# Edits to an antibody Fv against a DUF1566 domain-containing protein

The target is a DUF1566 domain-containing protein from Parabacteroides leei.

Target sequence: MSIKYQVMRANLGAATNWASAWKACKAYKGEGGNEGDWRLPTQRELLMIWILYPQLIGKGGFTTYSTNYYWSSSEYSANLAWNMLFINGFASSTSKTSSYYVRCIRDL

Starting Fv, numbered sequentially along each chain: VH: EVQLVESGGGLVQPGGSLRLSCAASEFTFSIYSMSWVRQAPGKGLEWVSVILVQGLTKYADSVKGRFTISRDNSKNTLYLQMNSLRAEDTGVYYCARHSQPRLEYWGQGTLVTVSS VL: DIQMTQSPSSLSASVGDRVTITCQASQDIGKFVNWYQQKPGKAPKLLIFDATSLHTGVPSRFSASGSGTDFTFTISSLQPEDIATYYCHQGMYFPTTFGQGTRLEIK

The two are predicted to dock like this:
């Protein structure tokens, strides 16, 4: 009945632009998932991960987030998309051409 | 260009209350996190509070439970409700707009004096 | 809370001098340090963000460097209009914190 997510245990590659972040998540096949199972979290989901982070770290090979920015799937405009400075939960809307980290989620 | 104009400062007795306002213009207010920063006379800068764009709020320990940050995006206005004021709260209060974690634009400040 | 310790607390220099101010964080904050200028009676103004990046319109005589815990701010050739108090600031962790300030005067 409840909706569950799996968060990738590690960053997906190096920091990249927003369009490539979408593509990278869609192409990922690891951690028991198939191609197309994985996606960028929405900004709301990224906030949820941030809130729960202390409970996730160090379990099941779950690695730390970078102290830098992570992409969400949430779009603001043609040129801007939402991201989060993960260390403090600070959301912002910045250029889709910026290079930020990616950690995908999937629905279980 | 970004404009931030604080108002609502004044002289108040200890234990009193004030509500500060910060009127914002020339940018899309609703997509930026906003902070209050204060400066006691002759002293350095002290961060007071933030309201994140997601709606979460954080406070310096010195003001927790006494101050409340809020915003009205339809009026492009940031607020600071200050209750149970103390002499130590005396200072100039600035509103500032975050660009990512930095405080990129600042208002000119409004003076709060807490004195008997 | 992260302490930002600025040095020196005040200094006096001549026009044309190279001026250096340092800031030390009590723990690793990566590149997330900002530098502000506050002229007497005025609001603070952002000069440098993310340790090294000049904010729009800031003259090139201002520069900064560092990462981790040790940060340096430099004015390459001091000008009369640079009389101000300078603050470092970490924006990485809440509560965000400022250094104590460095008051700069012209001899």
């Amino acid at each position: 009945m409840s909706i569950k997510y799996q968060v990738m245990r590690a960053n997906l590659g190096a920091a990249t632009n927003w369009a490539s972040a979408w593509k990278a998540c869609k192409a990922y096949k690891g951690e028991g998932g198939n191609e197309g199972d994985w996606r960028l979290p929405t900004q709301r989901e990224l906030l949820m991960i941030w809130i729960l982070y202390p409970q996730l770290i160090g379990k099941g090979g779950f690695t730390t987030y970078s102290t830098n920015y992570y992409w969400s799937s949430s779009e603001y405009s043609a040129n801007l998309a939402w991201n989060m400075l993960f260390i403090n939960g600070f959301a912002s809307s910045t250029s889709k051409t910026s290079s930020y980290y990616v950690r995908c989620i999937r629905d279980l | 260009e970004v404009q931030l104009v604080e108002s609502g400062g004044g002289l108040v007795q200890p234990g009193g209350s004030l509500r500060l306002s910060c009127a914002a213009s020339e940018f899309t207010f609703s997509i930026y996190s906003m902070s209050w920063v204060r400066q006691a006379p002759g002293k350095g800068l002290e961060w007071v509070s933030v309201i994140l764009v997601q709606g979460l709020t954080k406070y310096a320990d010195s003001v927790k439970g006494r101050f409340t940050i809020s915003r009205d995006n339809s009026k492009n206005t940031l607020y600071l409700q200050m209750n149970s004021l103390r002499a130590e709260d005396t200072g100039v209060y600035y509103c500032a707009r975050h660009s990512q974690p930095r405080l990129e634009y600042w208002g000119q400040g409004t003076l709060v004096t807490v004195s008997s | 809370d992260i302490q930002m310790t600025q040095s020196p607390s005040s200094l006096s220099a001549s026009v044309g001098d190279r001026v250096t101010i340092t800031c030390q964080a009590s723990q690793d904050i990566g590149k997330f340090v900002n530098w502000y200028q506050q002229k007497p009676g005025k609001a603070p103004k952002l000069l440098i963000f993310d340790a090294t990046s000049l904010h729009t319109g800031v003259p090139s005589r201002f520069s900064a460097s560092g990462s981790g815990t040790d940060f340096t701010f430099t004015i390459s050739s001091l000008q009369p209009e640079d009389i101000a108090t300078y603050y470092c600031h970490q924006g990485m962790y809440f509560p965000t914190t400022f250094g104590q300030g460095t008051r700069l005067e012209i001899k």

All structures are predicted, and every binding outcome is computed from their interfaces rather than measured.

(1) The first design changes VH threonine 28 to leucine in CDR-H1, and its predicted affinity stands below that of the parent sequence. Thr28 only grazes target Tyr76. The leucine variant cannot be placed reliably on the target, so its contacts offer no explanation. Threonine stays.

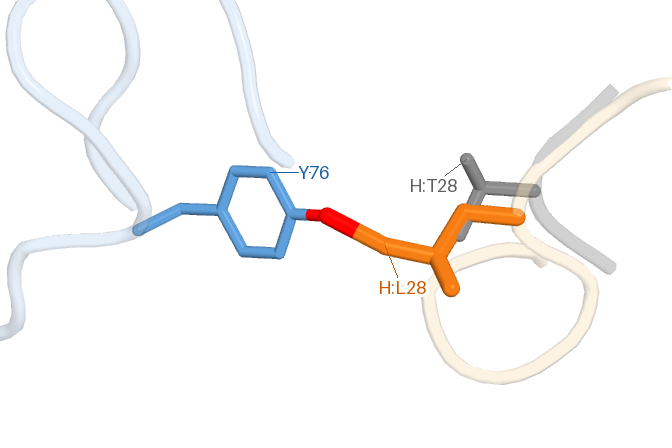
VH threonine 28 to leucine beside target Tyr76, with the old side chain gray, the new one orange and the target residue blue. Throughout, dashed lines are the polar contacts of just the one model drawn; only those that persist from model to model count as bonds in the text.

(2) With VL valine 33 to leucine in CDR-L1 and VL phenylalanine 94 to tyrosine in CDR-L3, the Fv is predicted to bind more tightly. Neither residue at position 33 makes steady contact with the target. Phe94 rests against target Asn88, whereas Tyr94 also meets target Trp50 and Phe90 and forms a hydrogen bond to the Asn88 backbone. The added hydroxyl plausibly anchors the ring beside these aromatic residues, although the effects of the two edits are not separated. Both enter the parent sequence.

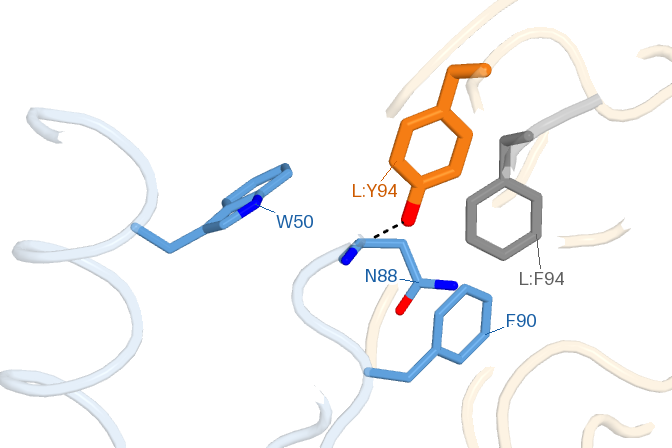
VL phenylalanine 94 to tyrosine, with target Trp50, Asn88 and Phe90.

(3) Modelled binding deteriorates after the edit of VL glycine 30 to tyrosine in CDR-L1. Gly30 has no persistent target contact, and the variant's placement is uncertain. The loop may need glycine's flexibility or small size, but the contacts do not establish this. Glycine is retained.

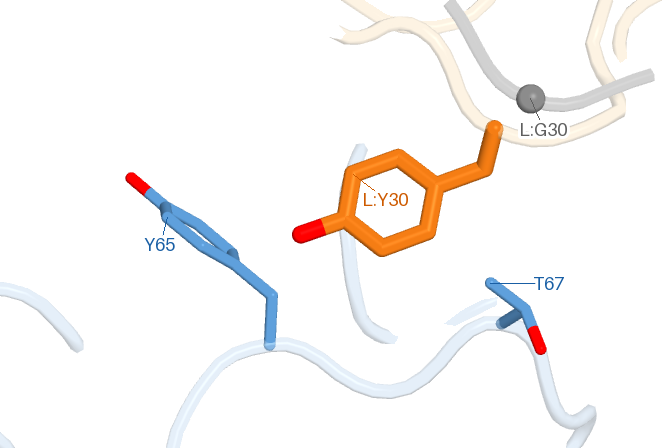
VL glycine 30 to tyrosine, with target Tyr65 and Thr67.

(4) After VH proline 101 to glutamate in CDR-H3 and VL methionine 92 to aspartate in CDR-L3, computed affinity stands far below that of the parent sequence. Pro101 lies against target Leu85 and Met92 against target Ile87, while the variant yields no dependable complex. Carboxylates are costly to strip of water and probably suit these nonpolar partners poorly, though either edit could dominate. Neither is kept.

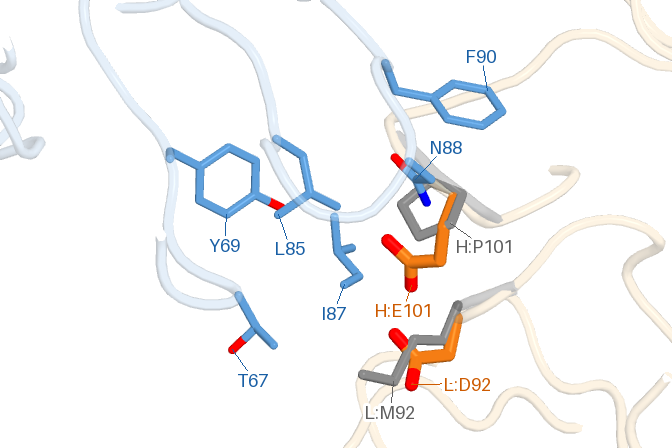
VL methionine 92 to aspartate and VH proline 101 to glutamate, laid onto the parent pose near target Leu85, Ile87, Asn88 and Phe90.

(5) The design combining VH leucine 52 to valine and VH valine 53 to isoleucine, both in CDR-H2, is predicted to bind much more loosely. Leu52 contacts target Phe90, and Val53 contacts target Trp82 and Ala91. The new side chains cannot be located with confidence. Because both edits preserve hydrophobic character, length and branching seem to matter at one or both sites. The parent sequence is unchanged.

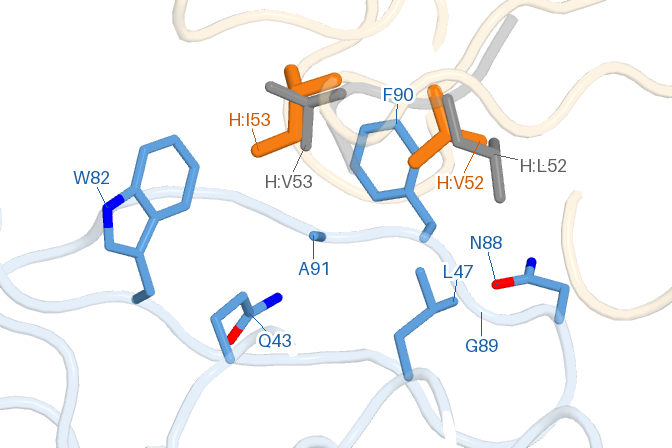
VH leucine 52 to valine and valine 53 to isoleucine, with target residues including Trp82, Phe90 and Ala91.

(6) Predicted binding remains comparable after VL phenylalanine 32 to tryptophan in CDR-L1. Both rings touch target Thr67 and Leu85, and the indole adds a hydrogen bond to the Thr67 backbone. Elsewhere, VH Val50 reaches target Phe90, while VH Gln100 gains contact with target Leu85 and a hydrogen bond to the Phe90 backbone. The site appears to tolerate a larger ring, but the added contacts bring no clear advantage, and Phe32 stays.

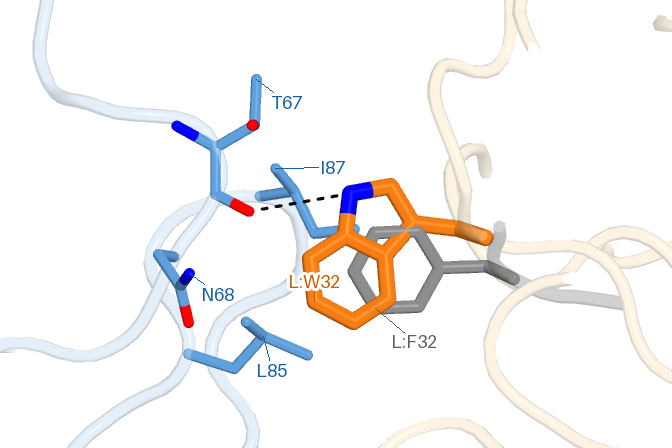
VL phenylalanine 32 to tryptophan, with target Thr67, Asn68, Leu85 and Ile87.

(7) Following VH threonine 28 to phenylalanine in CDR-H1 and VH leucine 52 to tyrosine in CDR-H2, expected affinity falls far below that of the parent sequence. Thr28 is marginal to the interface at target Tyr76, whereas Leu52 sits against target Phe90. No reliable binding mode emerges for the variant. Tyrosine might crowd Phe90, but position 28 also proves sensitive in design 1, so the loss cannot be assigned. Both edits are dropped.

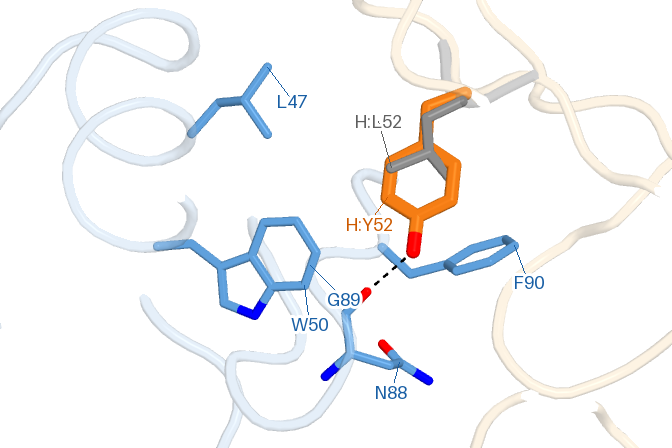
VH leucine 52 to tyrosine, with target Leu47, Trp50, Asn88, Gly89 and Phe90.

(8) With VL methionine 92 to glutamate and VL tyrosine 94 to tryptophan, both in CDR-L3, the Fv is modelled as binding far more loosely. The edits replace a nonpolar partner of target Ile87 and the tyrosine that bonds to the target Asn88 backbone. The resulting arrangement is uncertain. A charge beside isoleucine, an oversized ring lacking the hydroxyl, or both could be responsible. Neither edit is carried forward.

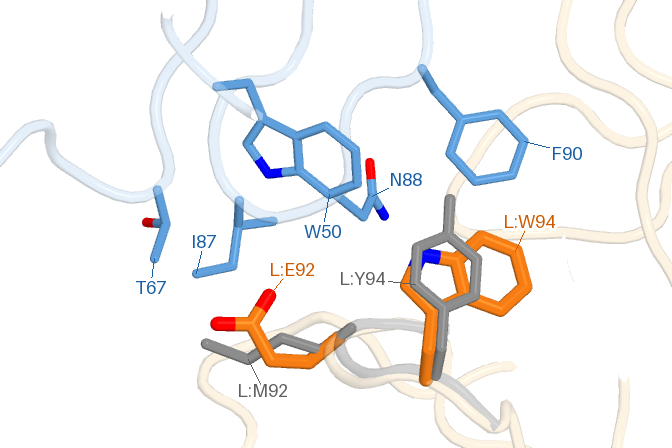
VL methionine 92 to glutamate and tyrosine 94 to tryptophan, laid onto the parent pose near target Trp50, Ile87, Asn88 and Phe90.

(9) Computed binding deteriorates sharply after VH glutamine 54 to threonine in CDR-H2 and VL glycine 91 to arginine in CDR-L3. Gln54 touches target Leu47 and Ala91 and hydrogen-bonds to the target Gly89 backbone, while the backbone of Gly91 bonds to target Asn88. The variant has no well-defined position. Threonine may be too short to replace glutamine, and arginine may not fit where the main chain approaches the target so closely. Both edits are discarded.

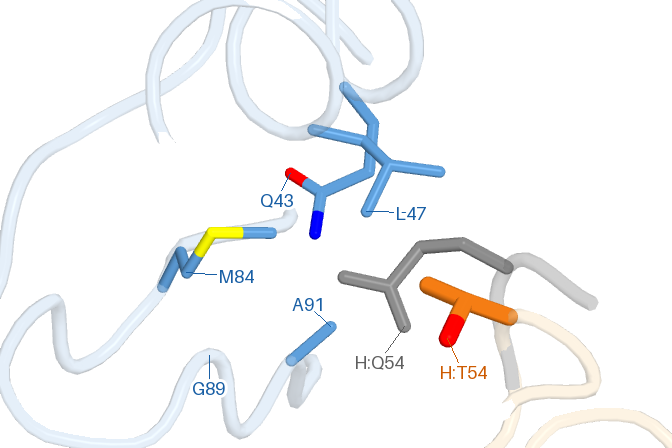
VH glutamine 54 to threonine, with target Gln43, Leu47, Met84, Gly89 and Ala91.

(10) The single edit of VL tyrosine 94 to serine puts predicted affinity far below that of the parent sequence. Tyr94 spans target Trp50, Asn88 and Phe90, whereas the serine design gives no trustworthy complex. Serine has a hydroxyl but lacks the ring's surface and reach, which suggests that a hydroxyl alone is insufficient in this part of CDR-L3. Tyrosine remains.

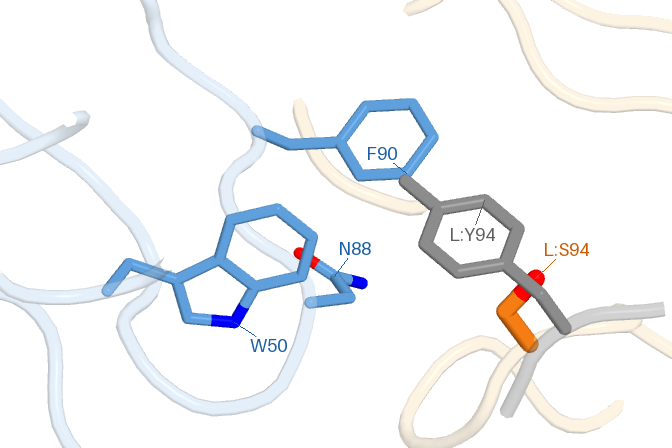
VL tyrosine 94 to serine, with target Trp50, Asn88 and Phe90.

(11) Changing VH proline 101 to aspartate in CDR-H3 gives a design expected to bind more loosely. Asp101 keeps proline's contact with target Leu85 and adds target Phe90, which VH Val50 also reaches. The cost of placing a charge against these hydrophobic residues, or of losing proline's rigidity, probably outweighs the extra contact. Proline is kept.

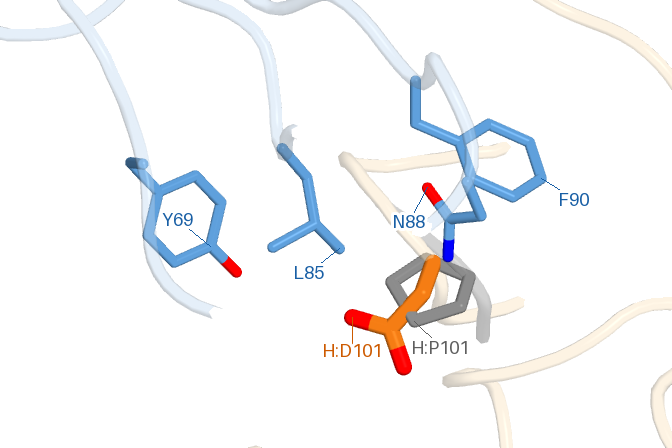
VH proline 101 to aspartate, with target Tyr69, Leu85, Asn88 and Phe90.

(12) Modelled binding stays about the same after VL tyrosine 93 to phenylalanine in CDR-L3. Either ring leans on target Ile87, so the hydroxyl appears dispensable for this nonpolar contact. The parent sequence retains Tyr93.

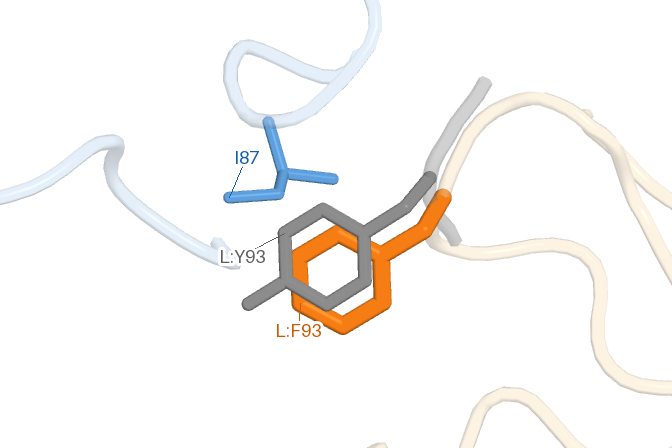
VL tyrosine 93 to phenylalanine, with target Ile87.

(13) After VH serine 33 to alanine in CDR-H1 and VL phenylalanine 32 to glutamine in CDR-L1, computed affinity stands far below that of the parent sequence. Ser33 adjoins target Phe90, and Phe32 covers target Thr67 and Leu85. The variant's contacts cannot be read with confidence. Loss of the aromatic surface is a plausible cause, given that tryptophan is tolerated in design 6, but removing the serine hydroxyl may also matter. Neither edit is adopted.

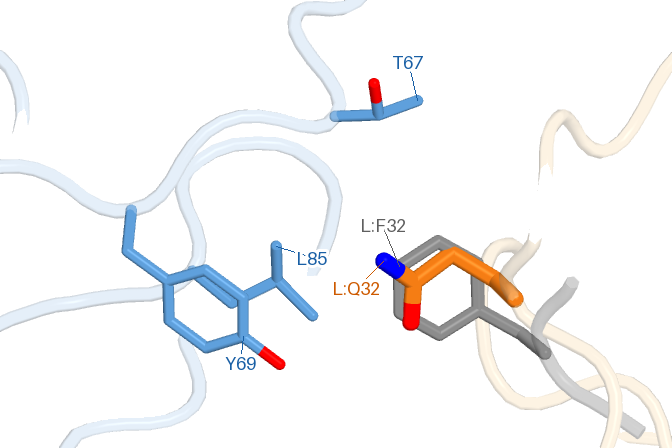
VL phenylalanine 32 to glutamine, with target Thr67, Tyr69 and Leu85.

(14) With VH histidine 98 to phenylalanine in CDR-H3, the Fv is predicted to bind much more loosely. His98 abuts target Phe90, and the edited Fv finds no convincing placement. Aromatic character alone seems inadequate here, perhaps because the site depends on histidine's smaller ring or polar nitrogens. Histidine stays.

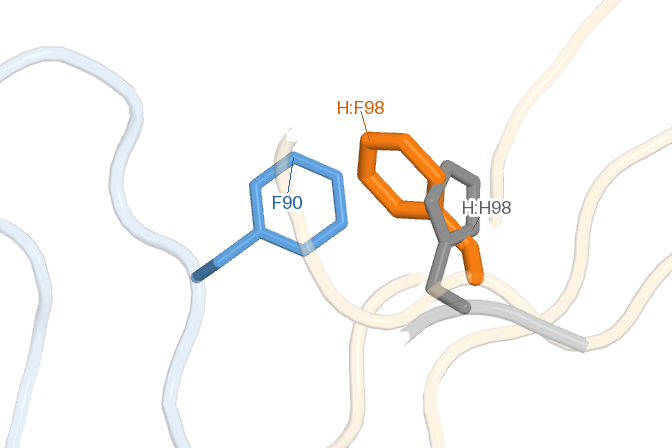
VH histidine 98 to phenylalanine, laid onto the parent pose beside target Phe90.

(15) Predicted binding improves after VL threonine 96 to leucine in CDR-L3. Thr96 has no steady partner on the target, whereas Leu96 reaches target Phe90. VH Val50 also meets that ring, and VH Gln100 gains hydrogen bonds to target Asn83 and the Phe90 backbone, although VH Val53 loses contact with target Ala91. The longer, nonpolar side chain likely helps complete a pocket around Phe90. This design becomes the parent sequence.

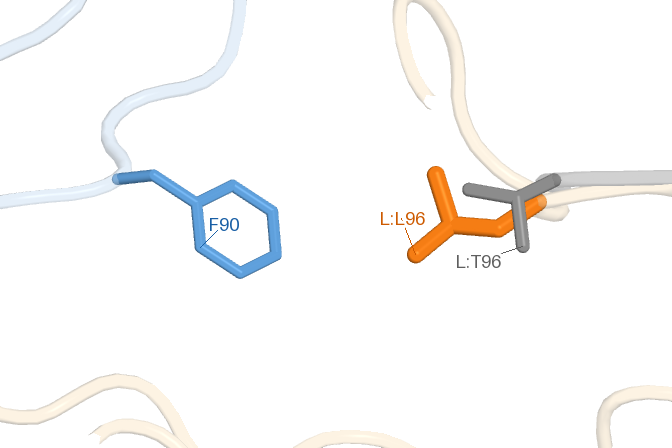
VL threonine 96 to leucine, with target Phe90.

(16) Editing VL leucine 96 to tyrosine leaves modelled affinity far below that of the parent sequence. Tyr96 still touches target Phe90 and adds a hydrogen bond to target Asn88. However, VH Val50 parts from Phe90, and VH Gln100 loses its bonds to target Asn83 and the Phe90 backbone. The bulkier ring may keep the target from seating against VH. Leucine is retained.

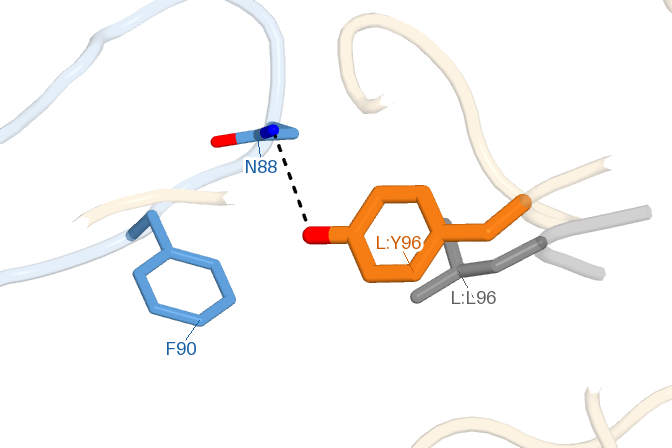
VL leucine 96 to tyrosine, with target Asn88 and Phe90.

(17) With VH leucine 103 to isoleucine in CDR-H3, the Fv is predicted to bind more tightly. Neither side chain makes lasting contact with the target, and the only gain is between VH Leu52 and target Gly89. An indirect effect on loop shape is possible, but the contacts do not clearly explain the result. The edit joins the parent sequence.

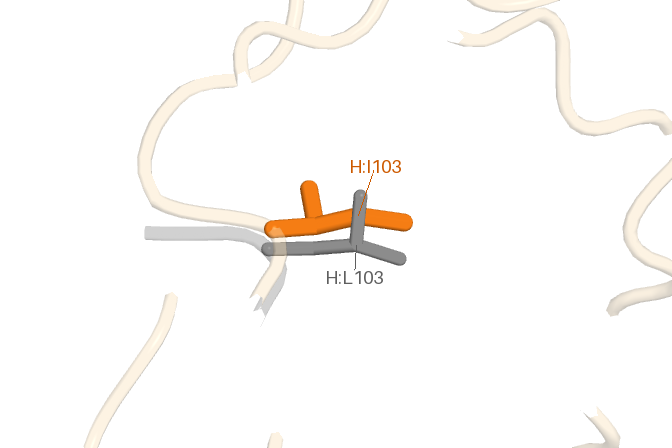
VH leucine 103 to isoleucine, with no target residue close enough to be drawn.

Design 17 is the best overall. It carries VL valine 33 to leucine, VL phenylalanine 94 to tyrosine, VL threonine 96 to leucine and VH leucine 103 to isoleucine. Its interface is modelled with confidence, and its predicted binding is far better than that of the starting Fv.

Final Fv: VH: EVQLVESGGGLVQPGGSLRLSCAASEFTFSIYSMSWVRQAPGKGLEWVSVILVQGLTKYADSVKGRFTISRDNSKNTLYLQMNSLRAEDTGVYYCARHSQPRIEYWGQGTLVTVSS VL: DIQMTQSPSSLSASVGDRVTITCQASQDIGKFLNWYQQKPGKAPKLLIFDATSLHTGVPSRFSASGSGTDFTFTISSLQPEDIATYYCHQGMYYPLTFGQGTRLEIK

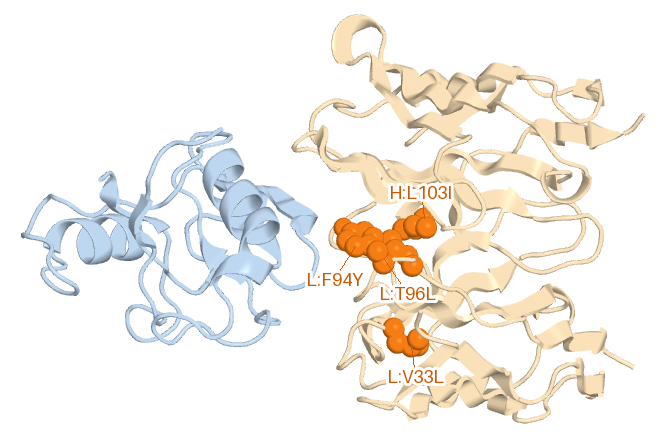
The final complex, with the target pale blue, the Fv pale orange and side chains that differ from the start as orange spheres.

The predictions favor a binder that closely surrounds target Phe90, on a strand, and hydrogen-bonds to the neighboring Asn88 and Gly89. VH Ser33, Val50, Leu52, His98, Gln100 and Pro101 enclose the ring together with VL Tyr94 and Leu96. Single edits support tyrosine over serine at VL 94, a medium aliphatic side chain at VL 96, histidine over phenylalanine at VH 98 and proline over aspartate at VH 101. Polar anchoring comes from the long amide side chains of VH Gln54 and Gln100, from VL Tyr94, and from the backbones of VL Gly91 and Met92.

Beside target Leu85 and Ile87, the predictions favor nonpolar surface, with some freedom in the choice of aromatic ring at VL 32 and VL 93. Away from direct contact, they prefer isoleucine to leucine at VH 103. They disfavor acidic residues against the hydrophobic patch, larger side chains at VH 28 and VL 30, and tyrosine at VL 96, despite its added hydrogen bond. Replacements at VH 33, VH 52 to 54, VL 91 and VL 92 also warrant caution, although that evidence comes only from paired edits.